Antibody design against an acyl carrier protein

The target is an acyl carrier protein from an unclassified Pseudoclavibacter, possibly one domain of a longer chain.

Target sequence: MTQATRSAIQASLIELVQDEFLDGDEELTHETPLLEWGVLKSIELTRLVNFIETEYRVRVPAEAVIAENMRDINAISSLVENLLAVPASK

The site covers the N-terminal residues T2 to T5, a helical stretch from R6 to E20, the loop residues H30 and E31, and nearby helical residues including F51 and E81. The binder is an antibody Fv.

Starting design: VH: QVQLQQWGAGLLKPSETLSLTCAVYGGSSKGTHWSWIRQPPGKGLEWIGEIEDDGSTDYNPSLKSRVTISVDTSKNQFSLKLSSVTAADTAVYYCARVIYLGDVKAIVNWGQGTLVTVSS VL: DVVMTQSPLSLPVTPGEPASISCRSSQSLVAFRNKNYLDWYLQKPGQSPQLLIYLASNRFSGVPDRFSGSGSGTDFTLKISRVEAEDVGVYYCMQTLYLPPTFGQGTKVEIK

Predicted structure:
């Protein structure tokens, strides 16, 4: 599968969070502190991980579900990019 | 209102490193990302890469081994370095401002362009 | 890389008449929530490119309403309802879904 651009990854994540977790709040940005503001609690994190795994066909390790990776859309997008960059198997 | 001014050496020999700088005037940097795009003479546009204001980068895989984009937030400037140039790197290079339009990003403001010629 | 193919490559026009430019991608550009990751740019003679349309059909602020974009998946069209002299230049489509983002080869619109 051809790797999505960071822009496309961010757009999908923003829309998911905005529509599913915030009921269409138009003020969400890529820098909104999702964890600090309580947008991503345990249920939302589970749904977010499931979305990432399904949409991008990657595995999100449990150890990757930490504040550094989940604090905002920028951090989540970087995690997805890193997971997509796994070298092709030999 | 937002203005991009770019500069750098326009004539290089093969194997040298291309170095260009872009300064941003008259705008908020919030929600802004920065990009470099090039256009070989008489040809189409090629995306080089993008950097966010937190330093995260995304590069064209065809150039990734040779390209570095960096940002100096204290000067409101960002730069491009492309190592080991050849004649194939001759192009007009544009810096560009990338902003969010709703939940997607698009390239909105482009610099004036800098012709970089790689000669023997 | 996703290949973007424009047609025609050269489009001589008479002012006041409509113009239509086709852009086709080697892969579908439809993603989450039916968004089509296709932008249109115009590069006027001696100038840097300017954004016209984003997400296939949204006009950027300040772009005249004679410009419209349509299409989905792999086939996209830019239309100019009545061409003006200031509309001459090279039009590019750009896909932004897959890395690297790629441009079409350009369509040169010129007054005949």
């Amino acid at each position: 599968m051809t790797q999505a651009t960071r822009s496309a990854i961010q757009a999908s994540l923003i829309e998911l969070v905005q529509d599913e977790f915030l009921d269409g709040d138009e003020e969400l940005t890529h820098e909104t502190p999702l964890l600090e503001w309580g947008v991503l609690k345990s249920i939302e994190l589970t749904r977010l991980v499931n979305f990432i795994e399904t949409e991008y066909r990657v595995r999100v390790p449990a150890e990757a579900v930490i504040a550094e990776n989940m604090r905002d859309i920028n951090a989540i997008s970087s995690l997805v990019e890193n997971l997509l960059a796994v070298p092709a198997s030999k | 209102q937002v203005q991009l001014q770019q500069w750098g050496a326009g004539l290089l020999k093969p194997s040298e490193t291309l170095s260009l700088t872009c300064a941003v005037y008259g705008g908020s940097s919030k929600g802004t990302h920065w990009s470099w795009i090039r256009q070989p003479p008489g040809k189409g546009l090629e995306w080089i890469g993008e950097i966010e204001d937190d330093g995260s980068t995304d590069y064209n895989p065809s150039l990734k081994s040779r390209v570095t984009i960096s940002v100096d937030t204290s000067k409101n400037q960002f730069s491009l370095k492309l190592s080991s140039v050849t004649a194939a790197d001759t192009a007009v290079y544009y810096c560009a401002r990338v902003i969010y339009l709703g939940d997607v990003k698009a390239i909105v403001n482009w610099g004036q362009g800098t012709l970089v010629t790689v000669s023997s | 890389d996703v290949v973007m193919t424009q047609s025609p490559l050269s489009l001589p026009v008479t002012p006041g008449e409509p113009a239509s430019i086709s852009c086709r991608s080697s892969q579908s550009l439809v993603a989450f929530r039916n968004k089509n990751y296709l932008d249109w740019y115009l590069q006027k003679p001696g100038q840097s490119p300017q954004l016209l349309i984003y997400l296939a059909s949204n006009r950027f602020s300040g772009v005249p309403d004679r410009f419209s974009g349509s299409g989905s998946g792999t086939d996209f069209t830019l239309k100019i309802s009545r061409v003006e002299a200031e509309d001459v230049g090279v039009y590019y489509c750009m896909q932004t879904l897959y890395l690297p983002p790629t441009f079409g080869q350009g369509t040169k619109v010129e007054i005949k």

All structures and binding outcomes here are in silico predictions, with nothing measured. Numbering runs sequentially along each chain. Antibody residues are marked heavy or light, and unmarked residues belong to the target. Each variant is built on and compared with the baseline, the best design so far.

1. What does light R33K/L99V do? Prediction: it scores above the starting design and becomes the baseline. In CDR-L1, lysine keeps arginine's contact with target E15 but loses its salt bridges to D19 and E20 in this model. In CDR-L3, valine preserves the backbone hydrogen bond and packing with Q3 and also touches T5. That added packing may outweigh the lost charge pairs.

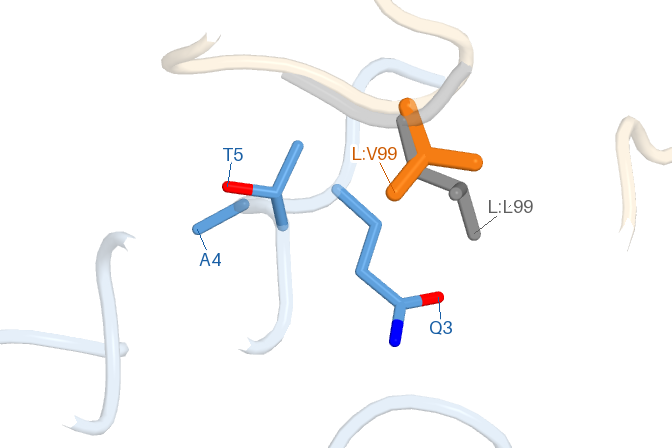
Light L99V beside Q3, A4 and T5, with the old side chain gray, the new one orange and target residues blue. In every panel, a dashed line is a polar contact in that particular model; the discussion ignores those that don't recur across predictions.

2. How does heavy Y100N with light F32V fare? Prediction: it ranks far lower, with no reliable pose. Heavy Y100 in CDR-H3 had hydrogen-bonded to Q10 and rested against H30, while light F32 in CDR-L1 covered S12, E15, L16 and F51. Both replacements are smaller, and valine probably cannot span that partly hydrophobic patch.

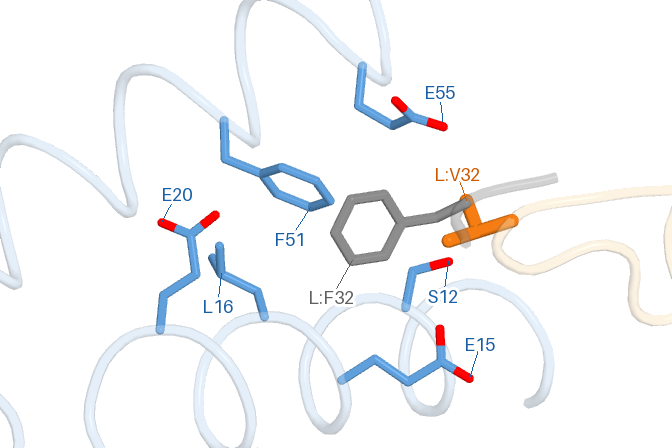
Light F32V near S12, E15, L16 and F51.

3. What follows from light K35N/Y37T? Prediction: the variant falls far behind, and its placement is uncertain. In the baseline's CDR-L1, light K35 forms a salt bridge with E15 and light Y37 lies against A8. Asparagine has no charge to offer and threonine lacks the ring's reach, so either could be responsible.

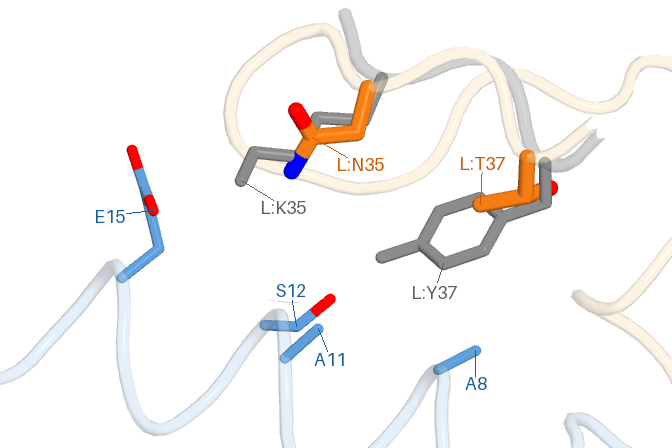
Light K35N/Y37T laid onto the earlier pose, near A8, A11, S12 and E15.

4. What about heavy D54N with light L97F/Y98K? Prediction: it scores below the baseline and has no dependable pose. Heavy D54 had no steady contact, whereas light L97 made a backbone hydrogen bond with T5 and light Y98 touched T2. The CDR-L3 swaps may disturb the fit along the target's N-terminus.

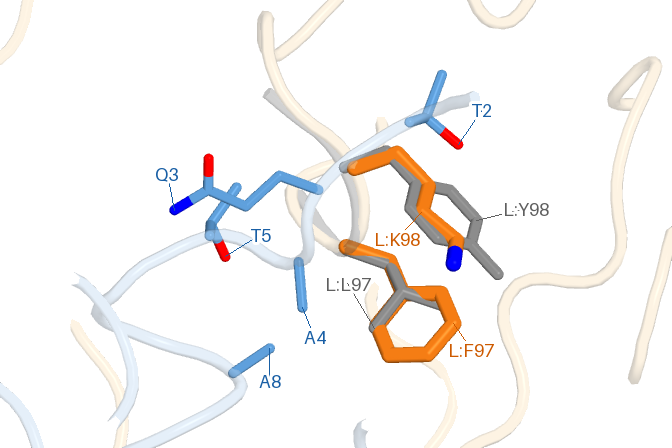
Light L97F/Y98K beside T2 to T5 and A8.

5. Where does heavy D53T/S56D/Y100F land? Prediction: it ranks lower. In CDR-H2, threonine removes a negative charge near E31, and the new aspartate forms a salt bridge with R6. Phenylalanine keeps the H30 contact but lacks the hydroxyl that bonded to Q10, and light Y37 gains contact with A11. Better-looking charge pairing is not enough in this combination.

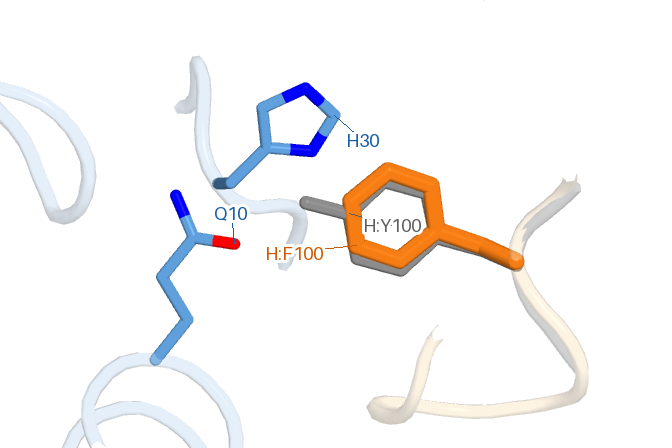
Heavy Y100F beside Q10 and H30.

6. How does heavy D53Y with light Q27R compare? Prediction: it comes out behind. Tyrosine removes the like charge near E31 but finds no steady partner, and arginine in CDR-L1 hydrogen-bonds to T2 just as glutamine did. The contacts do not explain the drop.

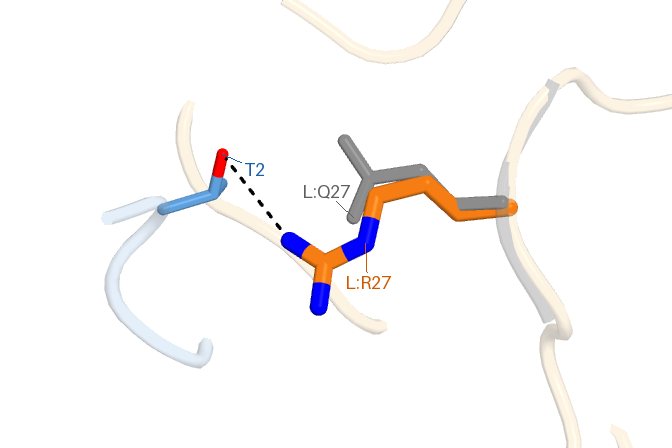
Light Q27R beside T2.

7. What happens with heavy D54I and light Y37N/Y98E? Prediction: it scores far below the baseline, without a convincing pose. Heavy D54 had no lasting contact to lose, but the light tyrosines lay against A8 and T2. Trading both rings for smaller polar groups plausibly strips away packing, and glutamate adds negative charge against an already acidic target.

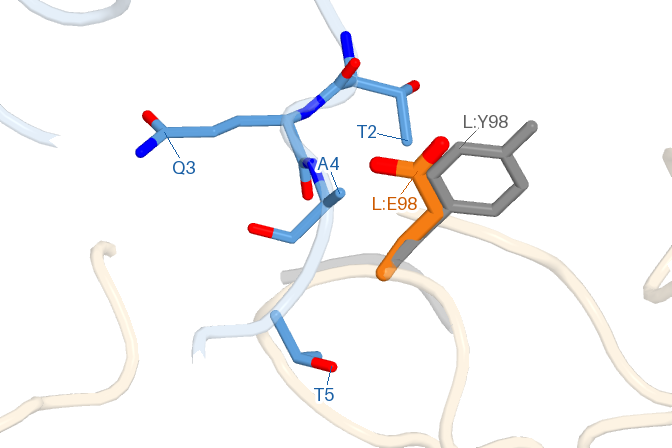
Light Y98E laid onto the earlier pose, beside T2 to T5.

8. What is the effect of heavy D54T with light N36Q? Prediction: it ranks higher and becomes the baseline. Neither position, in CDR-H2 or CDR-L1, touches the target steadily before or after. One less negative charge or a change in loop shape might help, but no direct contact accounts for the gain.

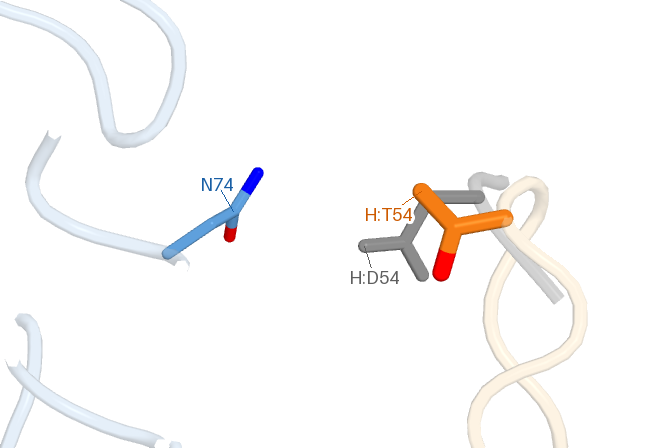
Heavy D54T with target N74.

9. What does heavy S56V/D103T with light T96H do? Prediction: predicted affinity is higher, and all three swaps are kept. In CDR-H3, heavy D103 had placed a negative charge beside E15. Threonine hydrogen-bonds to that glutamate while still packing on A11 and I14, a likely benefit, though it is not tested alone. Valine packs against R6 where serine had hydrogen-bonded, and histidine in CDR-L3 retains the backbone bond to T5. Elsewhere, heavy E52 and heavy D53 gain hydrogen bonds to Q10 and H30 respectively, while heavy T57 and heavy K105 lose backbone bonds to R6 and S7.

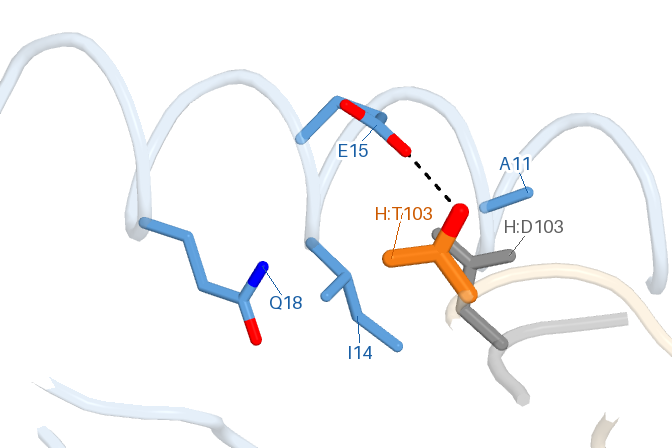
Heavy D103T beside A11, I14, E15 and Q18.

10. How does heavy D58S/A106I fare? Prediction: it comes out ahead and is carried forward. Heavy D58 in CDR-H2 sat near the like-charged E81, and the neutral serine only grazes E81 and R6, which probably eases repulsion. Heavy position 106 in CDR-H3 makes no steady contact either way. Heavy T54 now touches E31, and heavy K105 regains its backbone bond to S7.

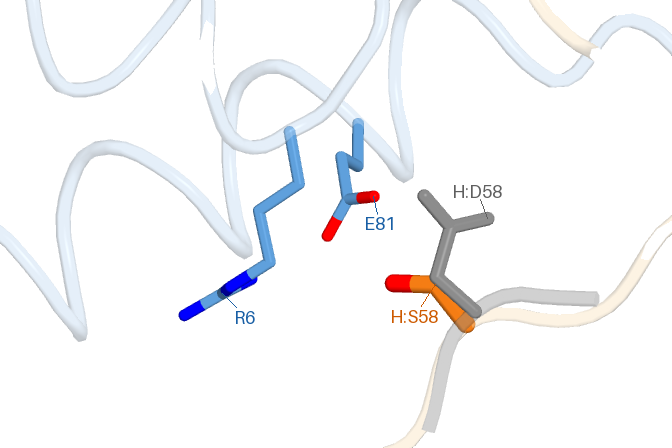
Heavy D58S near R6 and E81.

11. What follows from light V99Q/P101Q? Prediction: predicted affinity is lower. The glutamine at light 99 keeps the backbone bond to Q3 but loses valine's packing on Q3 and T5, while the one at light 101 still touches T5. A salt bridge that light K33 makes with E20 in this baseline also disappears. Compact nonpolar residues seem to suit this part of CDR-L3.

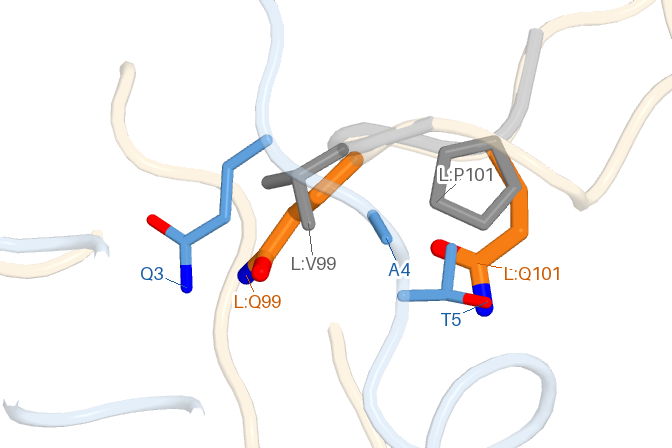
Light V99Q/P101Q beside Q3, A4 and T5.

12. What about heavy Y100I with light Y98F? Prediction: it ranks far lower, and the model cannot place it reliably. The tyrosines had contacted Q10 and H30 on the heavy side and T2 on the light. Isoleucine branches close to the backbone and may fit CDR-H3 poorly, though the hydroxyl lost from light Y98 could also matter.

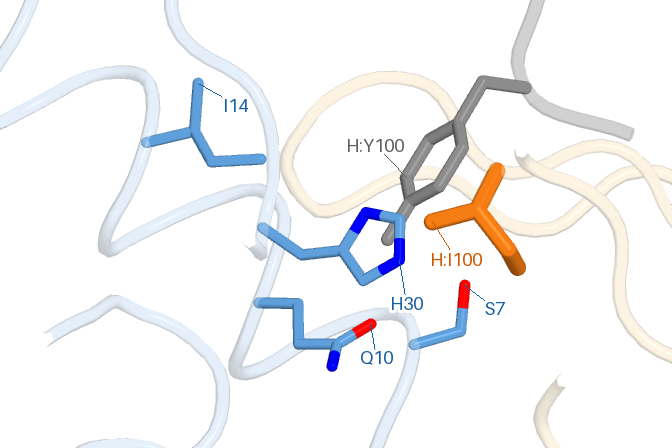
Heavy Y100I laid onto the earlier pose, near S7, Q10, I14 and H30.

13. Where does heavy Y100H with light F32L/Y37R land? Prediction: it scores far below the baseline, with no trustworthy pose. Three rings change at once, those facing Q10 and H30, the L16 and F51 patch, and A8. A charged arginine seems a poor partner for alanine's methyl group, but the swaps cannot be separated.

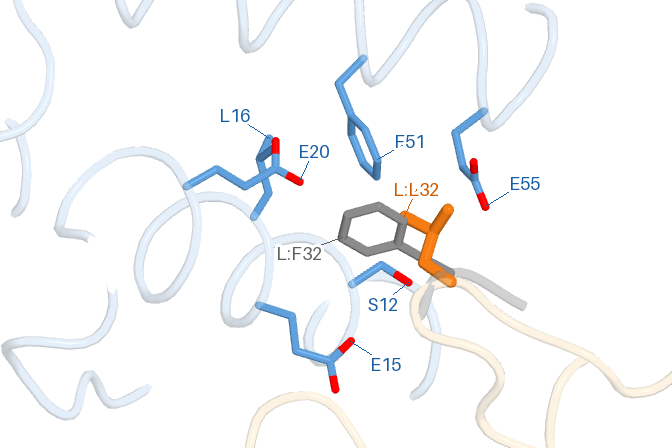
Light F32L laid onto the earlier pose, near S12, E15, L16 and F51.

14. How does heavy S58D/Y100V compare? Prediction: it comes out far behind, with its position unresolved. Aspartate restores the negative charge that sat near E81, and valine replaces the ring that reached Q10 and H30. Earlier baselines docked with that aspartate, so suspicion falls more on the short, branched valine.

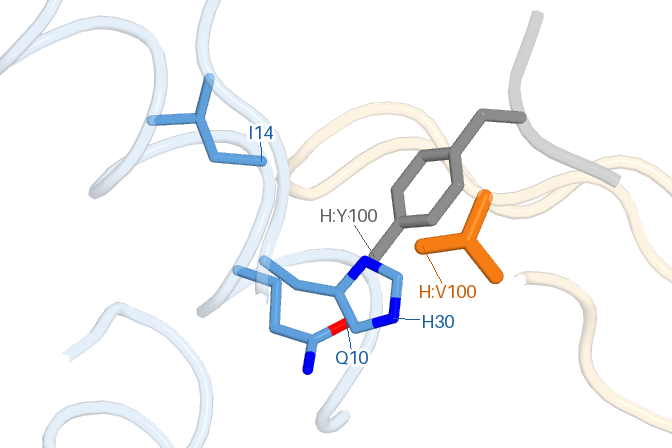
Heavy Y100V laid onto the earlier pose, near Q10, I14 and H30.

15. What happens with heavy K105S and light Y37F? Prediction: it scores about level, and the baseline stays. Serine loses lysine's packing on S7 but keeps the backbone bond, and phenylalanine covers A8 as tyrosine did. Heavy D53 and heavy T54 lose their contacts with H30 and E31. Light 37 appears to need its ring more than its hydroxyl.

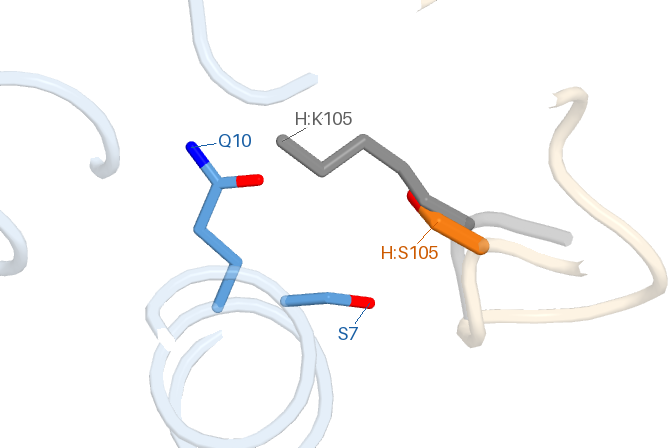
Heavy K105S near S7 and Q10.

16. What is the effect of heavy S58H with light F32L? Prediction: it ranks far lower and yields no reliable pose. Histidine adds bulk where serine just brushed R6 and E81. Leucine remains hydrophobic but lacks the flat face that covered S12, E15, L16 and F51. Every variant replacing light F32 falls far behind, suggesting that the ring matters, although each has other swaps too.

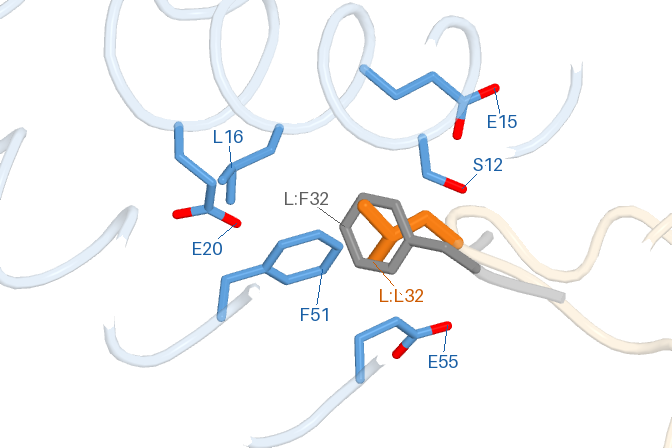
Light F32L near S12, E15, L16 and F51.

17. What does heavy H33N/V98A/Y100L/K105H do? Prediction: it scores above the baseline and replaces it. Asparagine in CDR-H1 gives up a faint contact with H30, and heavy 98 has no steady contact before or after. Leucine loses the Q10 hydrogen bond and only skims H30, while histidine keeps the backbone bond to S7 without lysine's packing. Heavy D53 and heavy T54 lose their contacts with H30 and E31. These losses do not explain the gain, but they show that tyrosine at heavy 100 is dispensable in this setting.

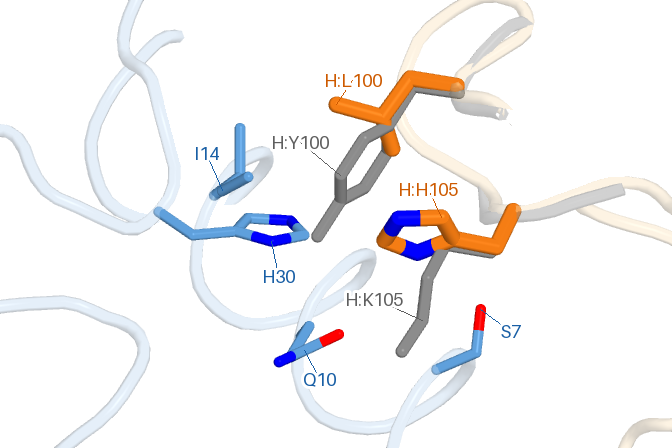
Heavy Y100L/K105H near S7, Q10, I14 and H30.

Variant 17 is the best overall, with a confidently modelled interface and a predicted affinity far higher than the start's. It carries heavy H33N/D54T/S56V/D58S/V98A/Y100L/D103T/K105H/A106I and light R33K/N36Q/T96H/L99V.

Final design: VH: QVQLQQWGAGLLKPSETLSLTCAVYGGSSKGTNWSWIRQPPGKGLEWIGEIEDTGVTSYNPSLKSRVTISVDTSKNQFSLKLSSVTAADTAVYYCARAILLGTVHIIVNWGQGTLVTVSS VL: DVVMTQSPLSLPVTPGEPASISCRSSQSLVAFKNKQYLDWYLQKPGQSPQLLIYLASNRFSGVPDRFSGSGSGTDFTLKISRVEAEDVGVYYCMQHLYVPPTFGQGTKVEIK

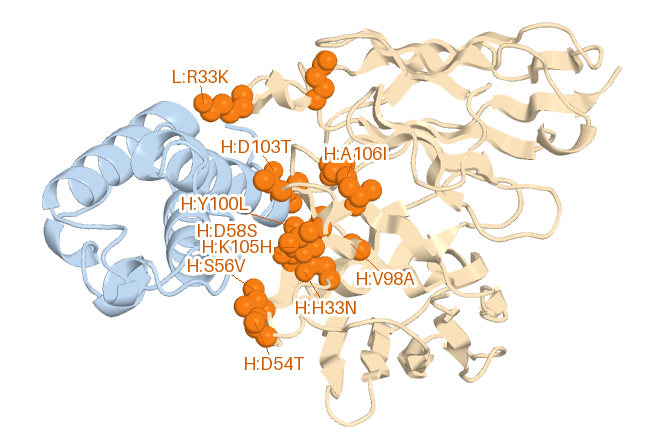
The final complex, with the target pale blue, the binder pale orange and side chains that differ from the start as orange spheres.

What does this target want from a binder? Every variant combines swaps, so preferences at single positions are inferences. The predictions favor aromatic rings at light 32, over L16 and F51, and at light 37, over A8, with lysines at light 33 and 35 facing E20 and E15. Along the N-terminus, they favor CDR-L3 backbone bonds to Q3 and T5, supported by tyrosine at light 98, valine at light 99 and proline at light 101.

On the heavy chain, they favor glutamate at 52 and valine at 56 against R6, a backbone bond from 105 to S7, and small neutral hydroxyl side chains at 103 and 58, near E15 and E81. Heavy 100 accommodates tyrosine or, alongside other swaps, leucine, while variants with isoleucine, valine, asparagine or histidine there rank far lower.

The predictions argue against removing the light-chain rings or placing acids beside E15 and E81. Not every like charge calls for removal, however: heavy D53 remains near E31, and both variants that replace it rank lower.